# Tuning an antibody Fv against a Shewanella CheW-like protein

The target is a CheW-like domain-containing protein from Shewanella, possibly a single domain of it: MIKSMLTKVINLEPRYLGLISVDMDLDAERIIIMDRISGSILNNTLRPQSGISKTIVSKNYTTLNNIIVGIVDDNMTYNCKFIDGIQAELVDANTVDISQ

The starting antibody Fv: VH: QVQLVQSGAEVKKPGSSVKVSCKASGGSIRKDRVSWVRQAPGQGLEWMGWIISVIGFANYAQKFQGRVIITADESSNTAYMELNSLKSEDTAVYYCAKKKKPSEEKLIKFNLNALDIWGQGTMVTVSS VL: DIVLTQTPLSLPVSLGDQASISCRSSQSVAIINGNRQLHWYLQKPGQSPKLLIYKVSDRASGVPDRFSGSGSGTDFTLKISRVEAEDLGVYFCSQVDHELTVTFGAGTKLELK

The two are predicted to dock like this:
Amino acid sequence: MIKSMLTKVINLEPRYLGLISVDMDLDAERIIIMDRISGSILNNTLRPQSGISKTIVSKNYTTLNNIIVGIVDDNMTYNCKFIDGIQAELVDANTVDISQ
Amino acid sequence: QVQLVQSGAEVKKPGSSVKVSCKASGGSIRKDRVSWVRQAPGQGLEWMGWIISVIGFANYAQKFQGRVIITADESSNTAYMELNSLKSEDTAVYYCAKKKKPSEEKLIKFNLNALDIWGQGTMVTVSS
Amino acid sequence: DIVLTQTPLSLPVSLGDQASISCRSSQSVAIINGNRQLHWYLQKPGQSPKLLIYKVSDRASGVPDRFSGSGSGTDFTLKISRVEAEDLGVYFCSQVDHELTVTFGAGTKLELK
């Protein structure tokens, strides 16, 4: 109730975020997501059981190709793989489901 | 390279169950998502769910939750779809399908969930 | 749940015509691995569906370049520059969401006039 009413009053401004969804090979044990300009780590987590990792980032990443996504094997049995130049998906903060 | 071969046509009575098999050859489906898609006569495609065999993790379309059970047997390289409490509107062709796996096994990959290998389909007819 | 609306549902053509099929999503189609998860399938009579276009615009192996896909967020188009007899059948668009669930459009039947 109060949360809903507060959201309506405060949110005369839209609330948008960036979503990075990565569907990982089962042999990938970890995902690392970086800002390609600053080198800042935006996410460093284990692969979820479903295989799809979801990371919320600033909406600023939705208009820029500034994301590097890496999937890695903690056992080091397999070579890692990276994708450069990823742009986050614009999502509504109130409806996005990041459960994994 | 990988081929999916499904079990034969079935005729079932309302209220019963059906279990359709999907055997893979030319490659393991152990780490793959195997999807099940059905098509009623003269109608479109309807996704039912998928399974990852090696971990036994299944994801179902909400419409079928509680009636469908998707399983897999690693030793026989076979996926199964069981649909319970059959009704006449379950009369359809049932397909298994998966993404083609790249040949390089030592490189981890970003998955693609597009279905480019399909079984031949299994007609299931539900009638009294 | 995401609804994919295809138009037209039936598209009569003469061989050699250009054909255009629309797929509109009720919600923005998910981006996974940096790619929008909108795919096209062709089902010829009596056959299993066949992947035609994936990730909006990428042709599957063996698909001629007369097929092209395009689109953004919610509006997607499949074009056939010159229809051939082998192109007749039912075209389905499909999407994959952030939970890896799949939905299909109702289909567009490409058929001779």

Numbering runs sequentially along each chain. Antibody residues are marked VH or VL, and unmarked residues belong to the target. All structures and binding outcomes here are computed, not measured.

The site combines a hydrophobic strand surface (Val22, Val69, Ile71, Ile83) with an acidic stretch (Asp23, Asp25, Asp27). From CDR-H3, VH Phe110 covers the hydrophobic surface, while VH Ile108 lies between Ile71 and the loops carrying Ala28 and Tyr78. VH Lys31 and VH Arg33 pair with Asp27 and Asp23, and the light chain meets Ser21, Ile52 and Glu89.

## 1. VH K101R, L107E and I108L

These three CDR-H3 substitutions are predicted to improve binding. VH Arg101 reaches Asp25, where lysine had no steady partner, and VH Glu107 replaces a glancing leucine contact with a salt bridge to Lys81. VH Leu108 keeps most of the isoleucine's packing, trades Cys80 for Asp73 and adds a backbone hydrogen bond to Asn79. Better charge pairing probably contributes, and all three are carried forward.

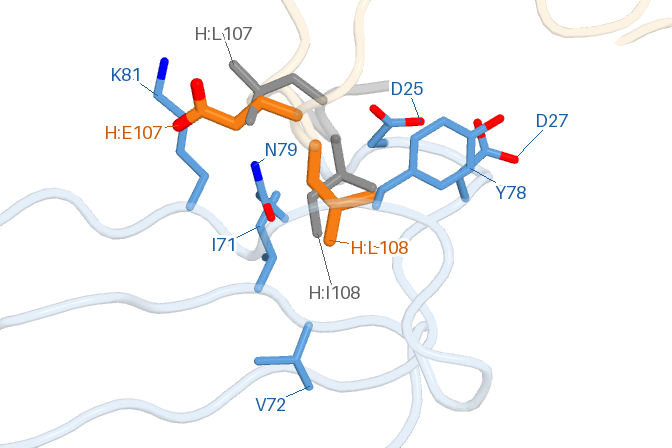
VH I108L and L107E near Ile71, Asn79 and Lys81, with old side chains gray, new ones orange and target residues blue. These views use one predicted model apiece and draw its polar contacts as dashes; only those that persist from model to model count as bonds in the text.

## 2. VL I32L and N33H

The modelled interaction gets much weaker. VL Ile32 packs against Ser21, Asp23 and Ile52, whereas leucine keeps only Ser21. VL His33 preserves the asparagine's hydrogen bonds to the Ser21 and Asp23 backbone, so lost packing is a plausible cause, though the histidine's bulk may also matter.

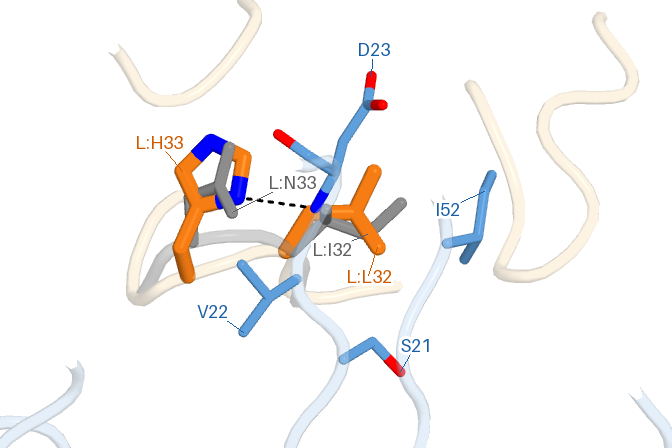
VL N33H and I32L beside Ser21, Val22, Asp23 and Ile52.

## 3. VH F110Y and VL I31F

This pair is strongly disfavored by the calculation, which finds no reliable binding mode. Tyrosine would bring a hydroxyl onto the largely nonpolar surface under VH Phe110, while phenylalanine would add bulk where VL Ile31 meets Glu89. Either could be responsible.

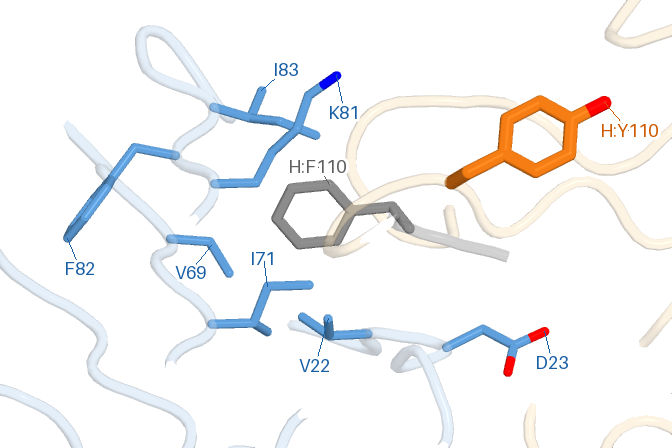
VH F110Y overlaid on the earlier pose, near Val22, Val69, Ile71 and Ile83.

## 4. VH L108H and VL S28T

The mutant is predicted to bind far worse, and its placement is uncertain. VL Ser28 only grazes Glu89, so suspicion falls on VH His108, a flat, polar ring replacing the leucine that nestles against Ala28, Ile71 and Val72.

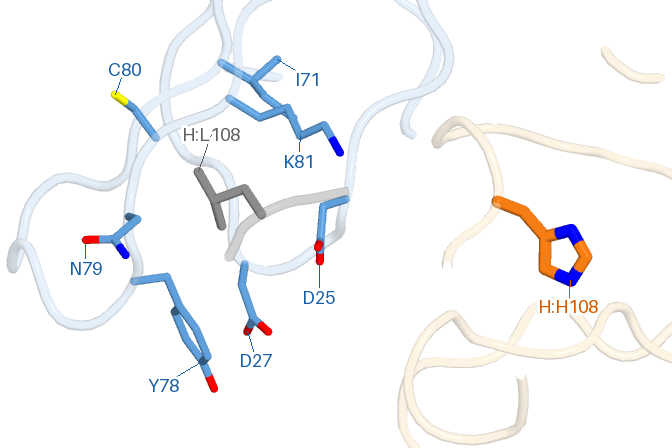
VH L108H overlaid on the earlier pose, near Ile71, Tyr78 and Cys80.

## 5. VH F57Y, VH F110Y and VL I32L

Together these are expected to reduce affinity sharply, with no dependable pose to inspect. VH Phe57 normally rests on Gln49 and Ser50. Both mutants containing VH Tyr110 lose a defined pose, which suggests that its hydroxyl fits poorly, although each carries other changes.

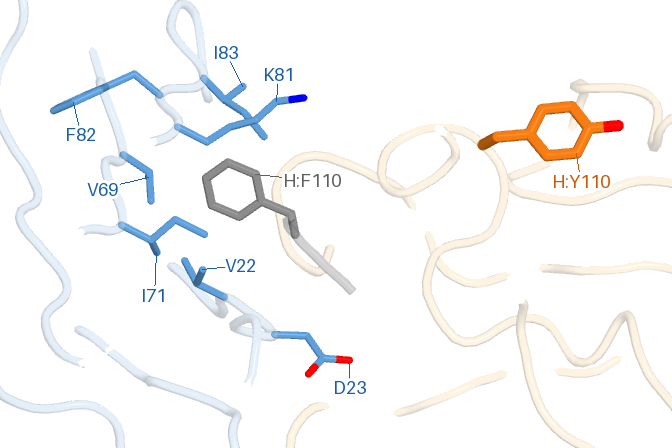
VH F110Y overlaid on the earlier pose, beside Val69, Ile71, Lys81 and Ile83.

## 6. VH V54T and E105S

This pair is predicted to be harmless but brings no clear gain. VH Thr54 gives up the valine's faint contact with Leu26, and VH Ser105 brushes Tyr78 as the glutamate did. Both positions are peripheral, which probably explains the tolerance. Neither substitution is kept.

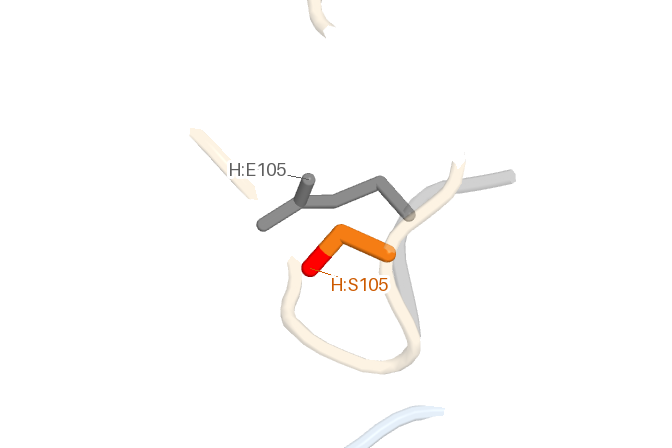
VH E105S, with no target residue close enough to draw.

## 7. VH L108N

On its own, this substitution is predicted to be very harmful, leaving no convincing docked arrangement. Asparagine is close to leucine in size and shape but ends in a polar amide. The recess beside Ala28, Ile71 and Val72 therefore seems to need a hydrophobic occupant, consistent with the histidine mutant.

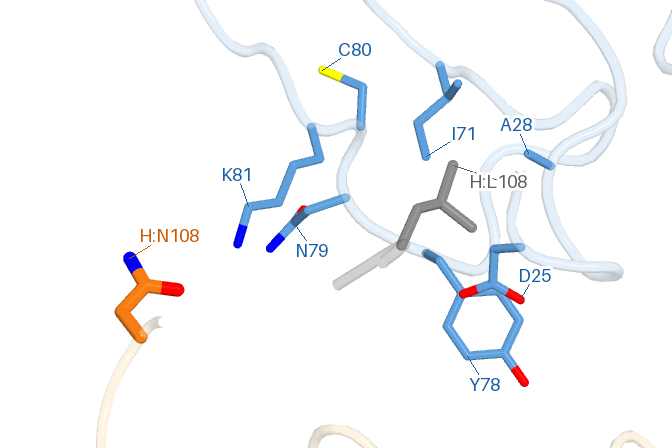
VH L108N overlaid on the earlier pose, near Ala28, Ile71 and Tyr78.

## 8. VH I55N and E104K

The modelled interaction gets stronger. VH Glu104 had no steady contact, but lysine forms salt bridges with both Asp25 and Asp27 and packs against Tyr78. VH Asn55 exchanges the isoleucine's packing on Gln49 for a hydrogen bond to its backbone.

Reversing a charge beside two aspartates is an appealing explanation, though the substitutions are not separated. Both join the best design so far, despite the loss of backbone hydrogen bonds from VH Lys109 and VH Asn111.

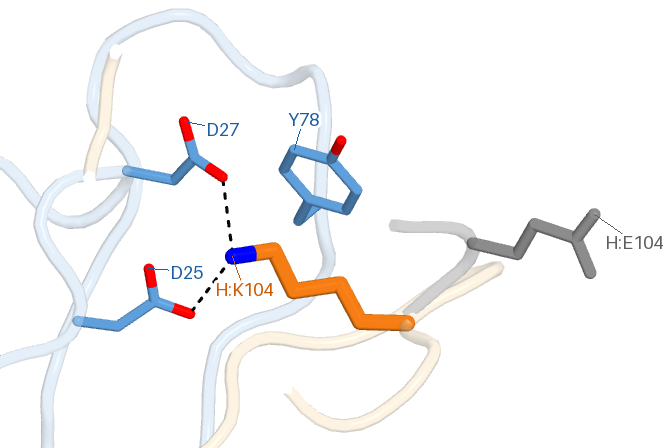
VH E104K near Asp25, Asp27 and Tyr78, with the earlier binder overlaid on the new pose.

## 9. VH R33L, K106H and F110G

Predicted binding is far worse, and the antibody shifts on the target. VH Leu33 loses the arginine's bonds to Asp23 and Ser50, and VH Gly110 leaves no side chain to cover the hydrophobic strands. VH His106 exchanges a backbone bond to Asn79 for broad packing and hydrogen bonds to Asp25 and Asp73, which apparently cannot offset those losses.

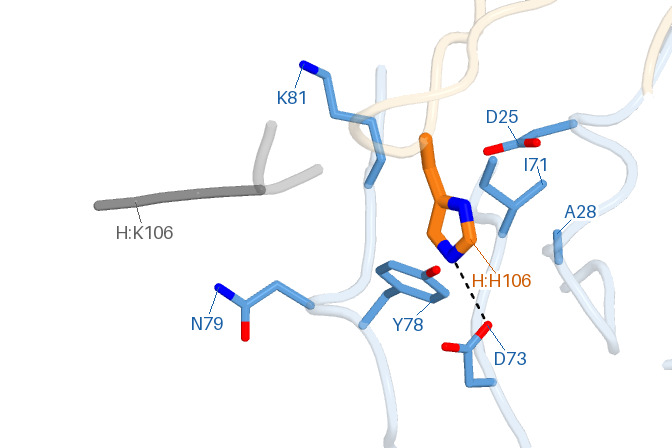
VH K106H near Asp25, Ile71, Asp73 and Tyr78, with the earlier binder overlaid on the new pose.

## 10. VH F57Y, VH E107L and VL N33F

The calculation strongly disfavors this combination. VH Tyr57 packs much as the phenylalanine did, but VH Leu107 cannot form the Lys81 salt bridge. VL Phe33 reaches Val69, Ile83 and Ile86 while giving up the hydrogen bond to the Asp23 backbone. The two lost polar interactions may outweigh the new hydrophobic packing.

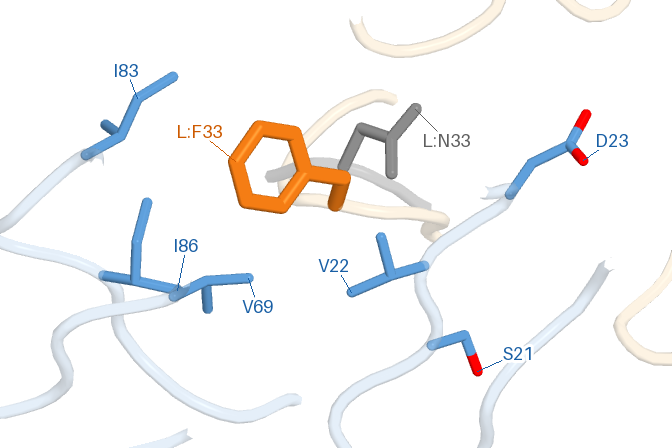
VL N33F among Ser21, Asp23, Val69, Ile83 and Ile86.

## 11. VH K31Y and VL L100S

This mutant is expected to reduce affinity. VH Tyr31 lies against Leu26 and Asp27 but lacks the lysine's salt bridge to Asp27 and hydrogen bond to the Leu26 backbone. The smaller VL Ser100 keeps Ile52 and loses Asp23. Either loss could account for the result.

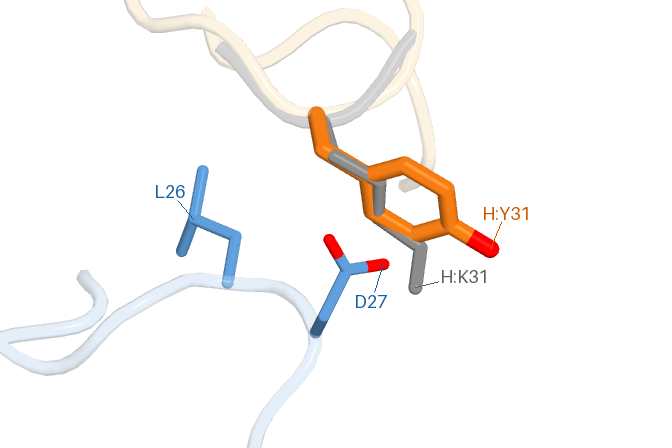
VH K31Y beside Leu26 and Asp27.

## 12. VH L112D

This single substitution is predicted to be helpful and is carried forward. Neither leucine nor aspartate makes a steady target contact here, so the direct contacts offer no explanation. Nearby, VH Lys99 gains a salt bridge to Asp23, VH Asn111 releases that residue, and VH Lys109 no longer sits close to the like-charged Lys81. The aspartate may act by adjusting the shape of CDR-H3.

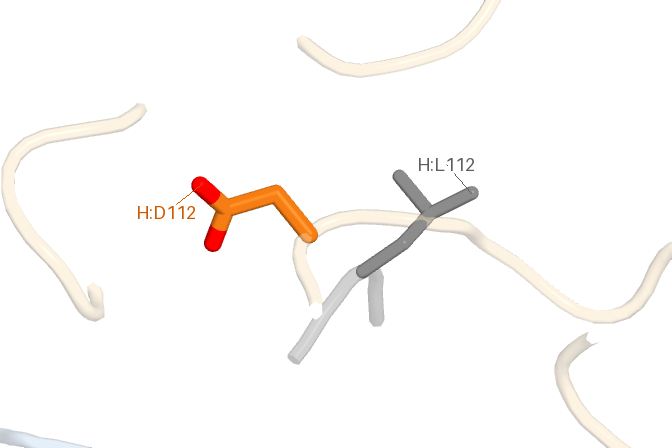
VH L112D, with no target residue near enough to show.

## 13. VH R33S and VL H98Y

The modelled interaction weakens greatly. VH Ser33 is too short to replace the arginine's salt bridge to Asp23 or its hydrogen bond to the Ser50 backbone. VL Tyr98 retains the histidine's contacts with Leu19 and Glu89, but packs on Ser21 instead of hydrogen bonding to it. Losing the arginine looks the larger change, though it is not isolated.

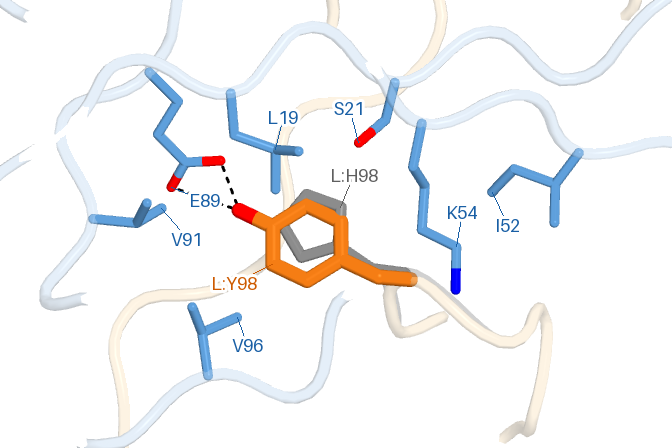
VL H98Y near Leu19, Ser21 and Glu89.

## 14. VH L108V and VL L100Y

A large drop in affinity is predicted. The shorter VH Val108 loses Val72 and Asp73 while picking up Asp25 and Cys80. VL Tyr100 keeps the leucine's packing and adds a hydrogen bond to Asp23, but the salt bridge from VH Lys99 to that residue disappears. Poorer filling by valine and crowding by tyrosine are both possible.

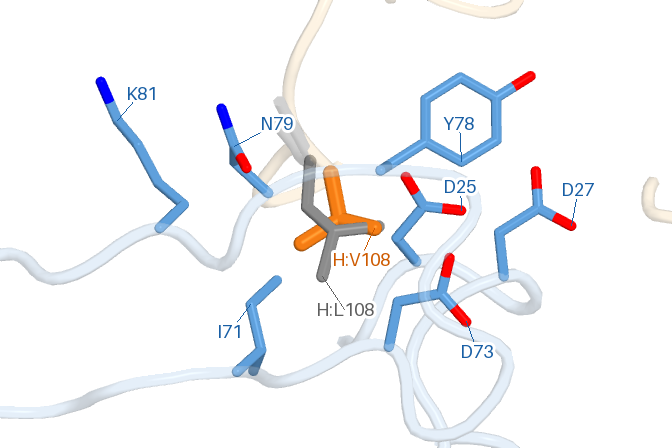
VH L108V near Asp27, Ile71, Asp73 and Tyr78.

## 15. VH K31Y and R33K

This CDR-H1 pair is predicted to bind much worse. VH Tyr31 again forfeits the Asp27 salt bridge. VH Lys33 still pairs with Asp23 but misses the Ser50 backbone, and VH Lys99 loses its own link to Asp23. Charge alone may be insufficient at VH position 33, where arginine's guanidinium can engage two partners.

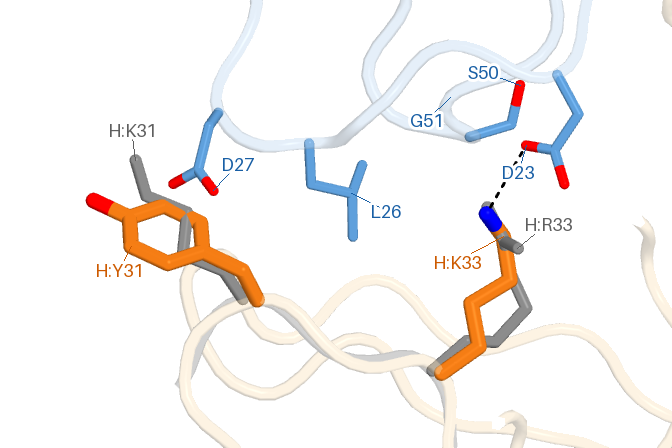
VH K31Y and R33K near Asp23, Leu26, Asp27 and Ser50.

## 16. VH E107L

Restoring the original leucine is disfavored by the calculation. It packs against Asn79 and Lys81, but the salt bridge to Lys81 is gone, as is the one between VH Lys99 and Asp23. Because this substitution stands alone, it supports a contribution from VH Glu107 to the first mutant's predicted gain.

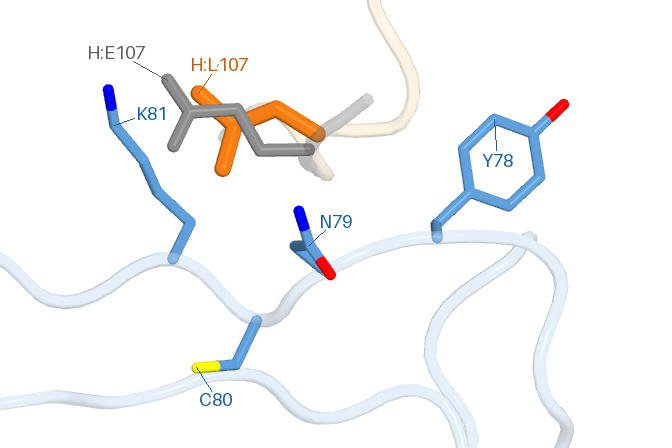
VH E107L beside Asn79 and Lys81.

## 17. VH K106W and L108V

The modelled interaction gets weaker. VH Trp106 keeps the backbone hydrogen bond to Asn79, and its ring finds no additional partner. VH Val108 gains Cys80 but loses Val72, Asp73 and Tyr78, and the VH Lys99 salt bridge is again absent. Both valine mutants suggest that this side chain is too short, although neither tests it alone.

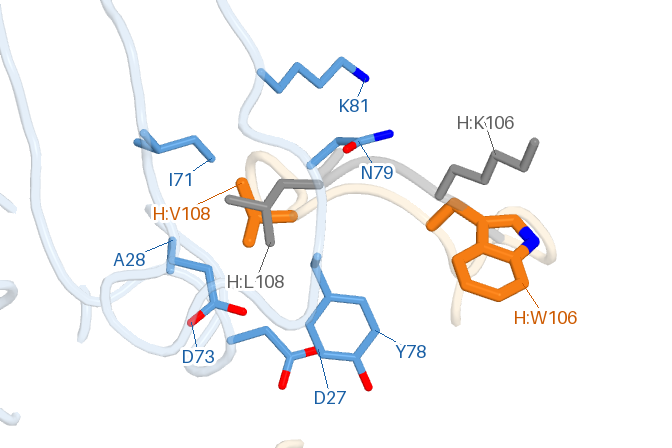
VH L108V and K106W near Ala28, Ile71, Tyr78 and Asn79.

## What this target wants from a binder

The best design overall is mutant 12, which has a confidently modelled interface and is predicted to bind far better than the start. It carries VH I55N, K101R, E104K, L107E, I108L and L112D, with VL unchanged.

Its sequence: VH: QVQLVQSGAEVKKPGSSVKVSCKASGGSIRKDRVSWVRQAPGQGLEWMGWIISVNGFANYAQKFQGRVIITADESSNTAYMELNSLKSEDTAVYYCAKKKRPSKEKELKFNDNALDIWGQGTMVTVSS VL: DIVLTQTPLSLPVSLGDQASISCRSSQSVAIINGNRQLHWYLQKPGQSPKLLIYKVSDRASGVPDRFSGSGSGTDFTLKISRVEAEDLGVYFCSQVDHELTVTFGAGTKLELK

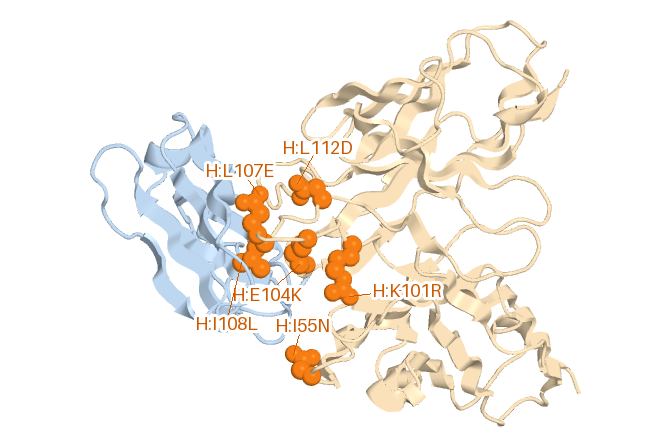
The final complex, with the target pale blue, the antibody pale orange and side chains that differ from the start as orange spheres.

The predictions favor a hydrophobic center with matched charges around it. At that center, VH Leu108 fills the recess beside Ala28 and Ile71, and VH Phe110 covers Val22, Val69, Ile71 and Ile83. The acidic stretch suits basic partners: VH Arg33 and VH Lys99 for Asp23, VH Lys104 for Asp25 and Asp27, and VH Lys31 for Asp27. Lys81 suits an acidic one, VH Glu107. Aspartate is also favored over leucine at VH position 112, apparently indirectly.

In the light chain, the predictions favor keeping nonpolar packing at VL Ile32 and VL Leu100 and hydrogen bonding at VL Asn33 and VL His98, although none of these was changed alone.

The clearest things to avoid, according to the calculation, are a polar residue at VH position 108 and the loss of the VH Glu107 salt bridge. Evidence from combined substitutions also argues against shortening VH Leu108, replacing VH Phe110, VH Arg33 or VH Lys31, and crowding the light-chain contacts with larger aromatic side chains.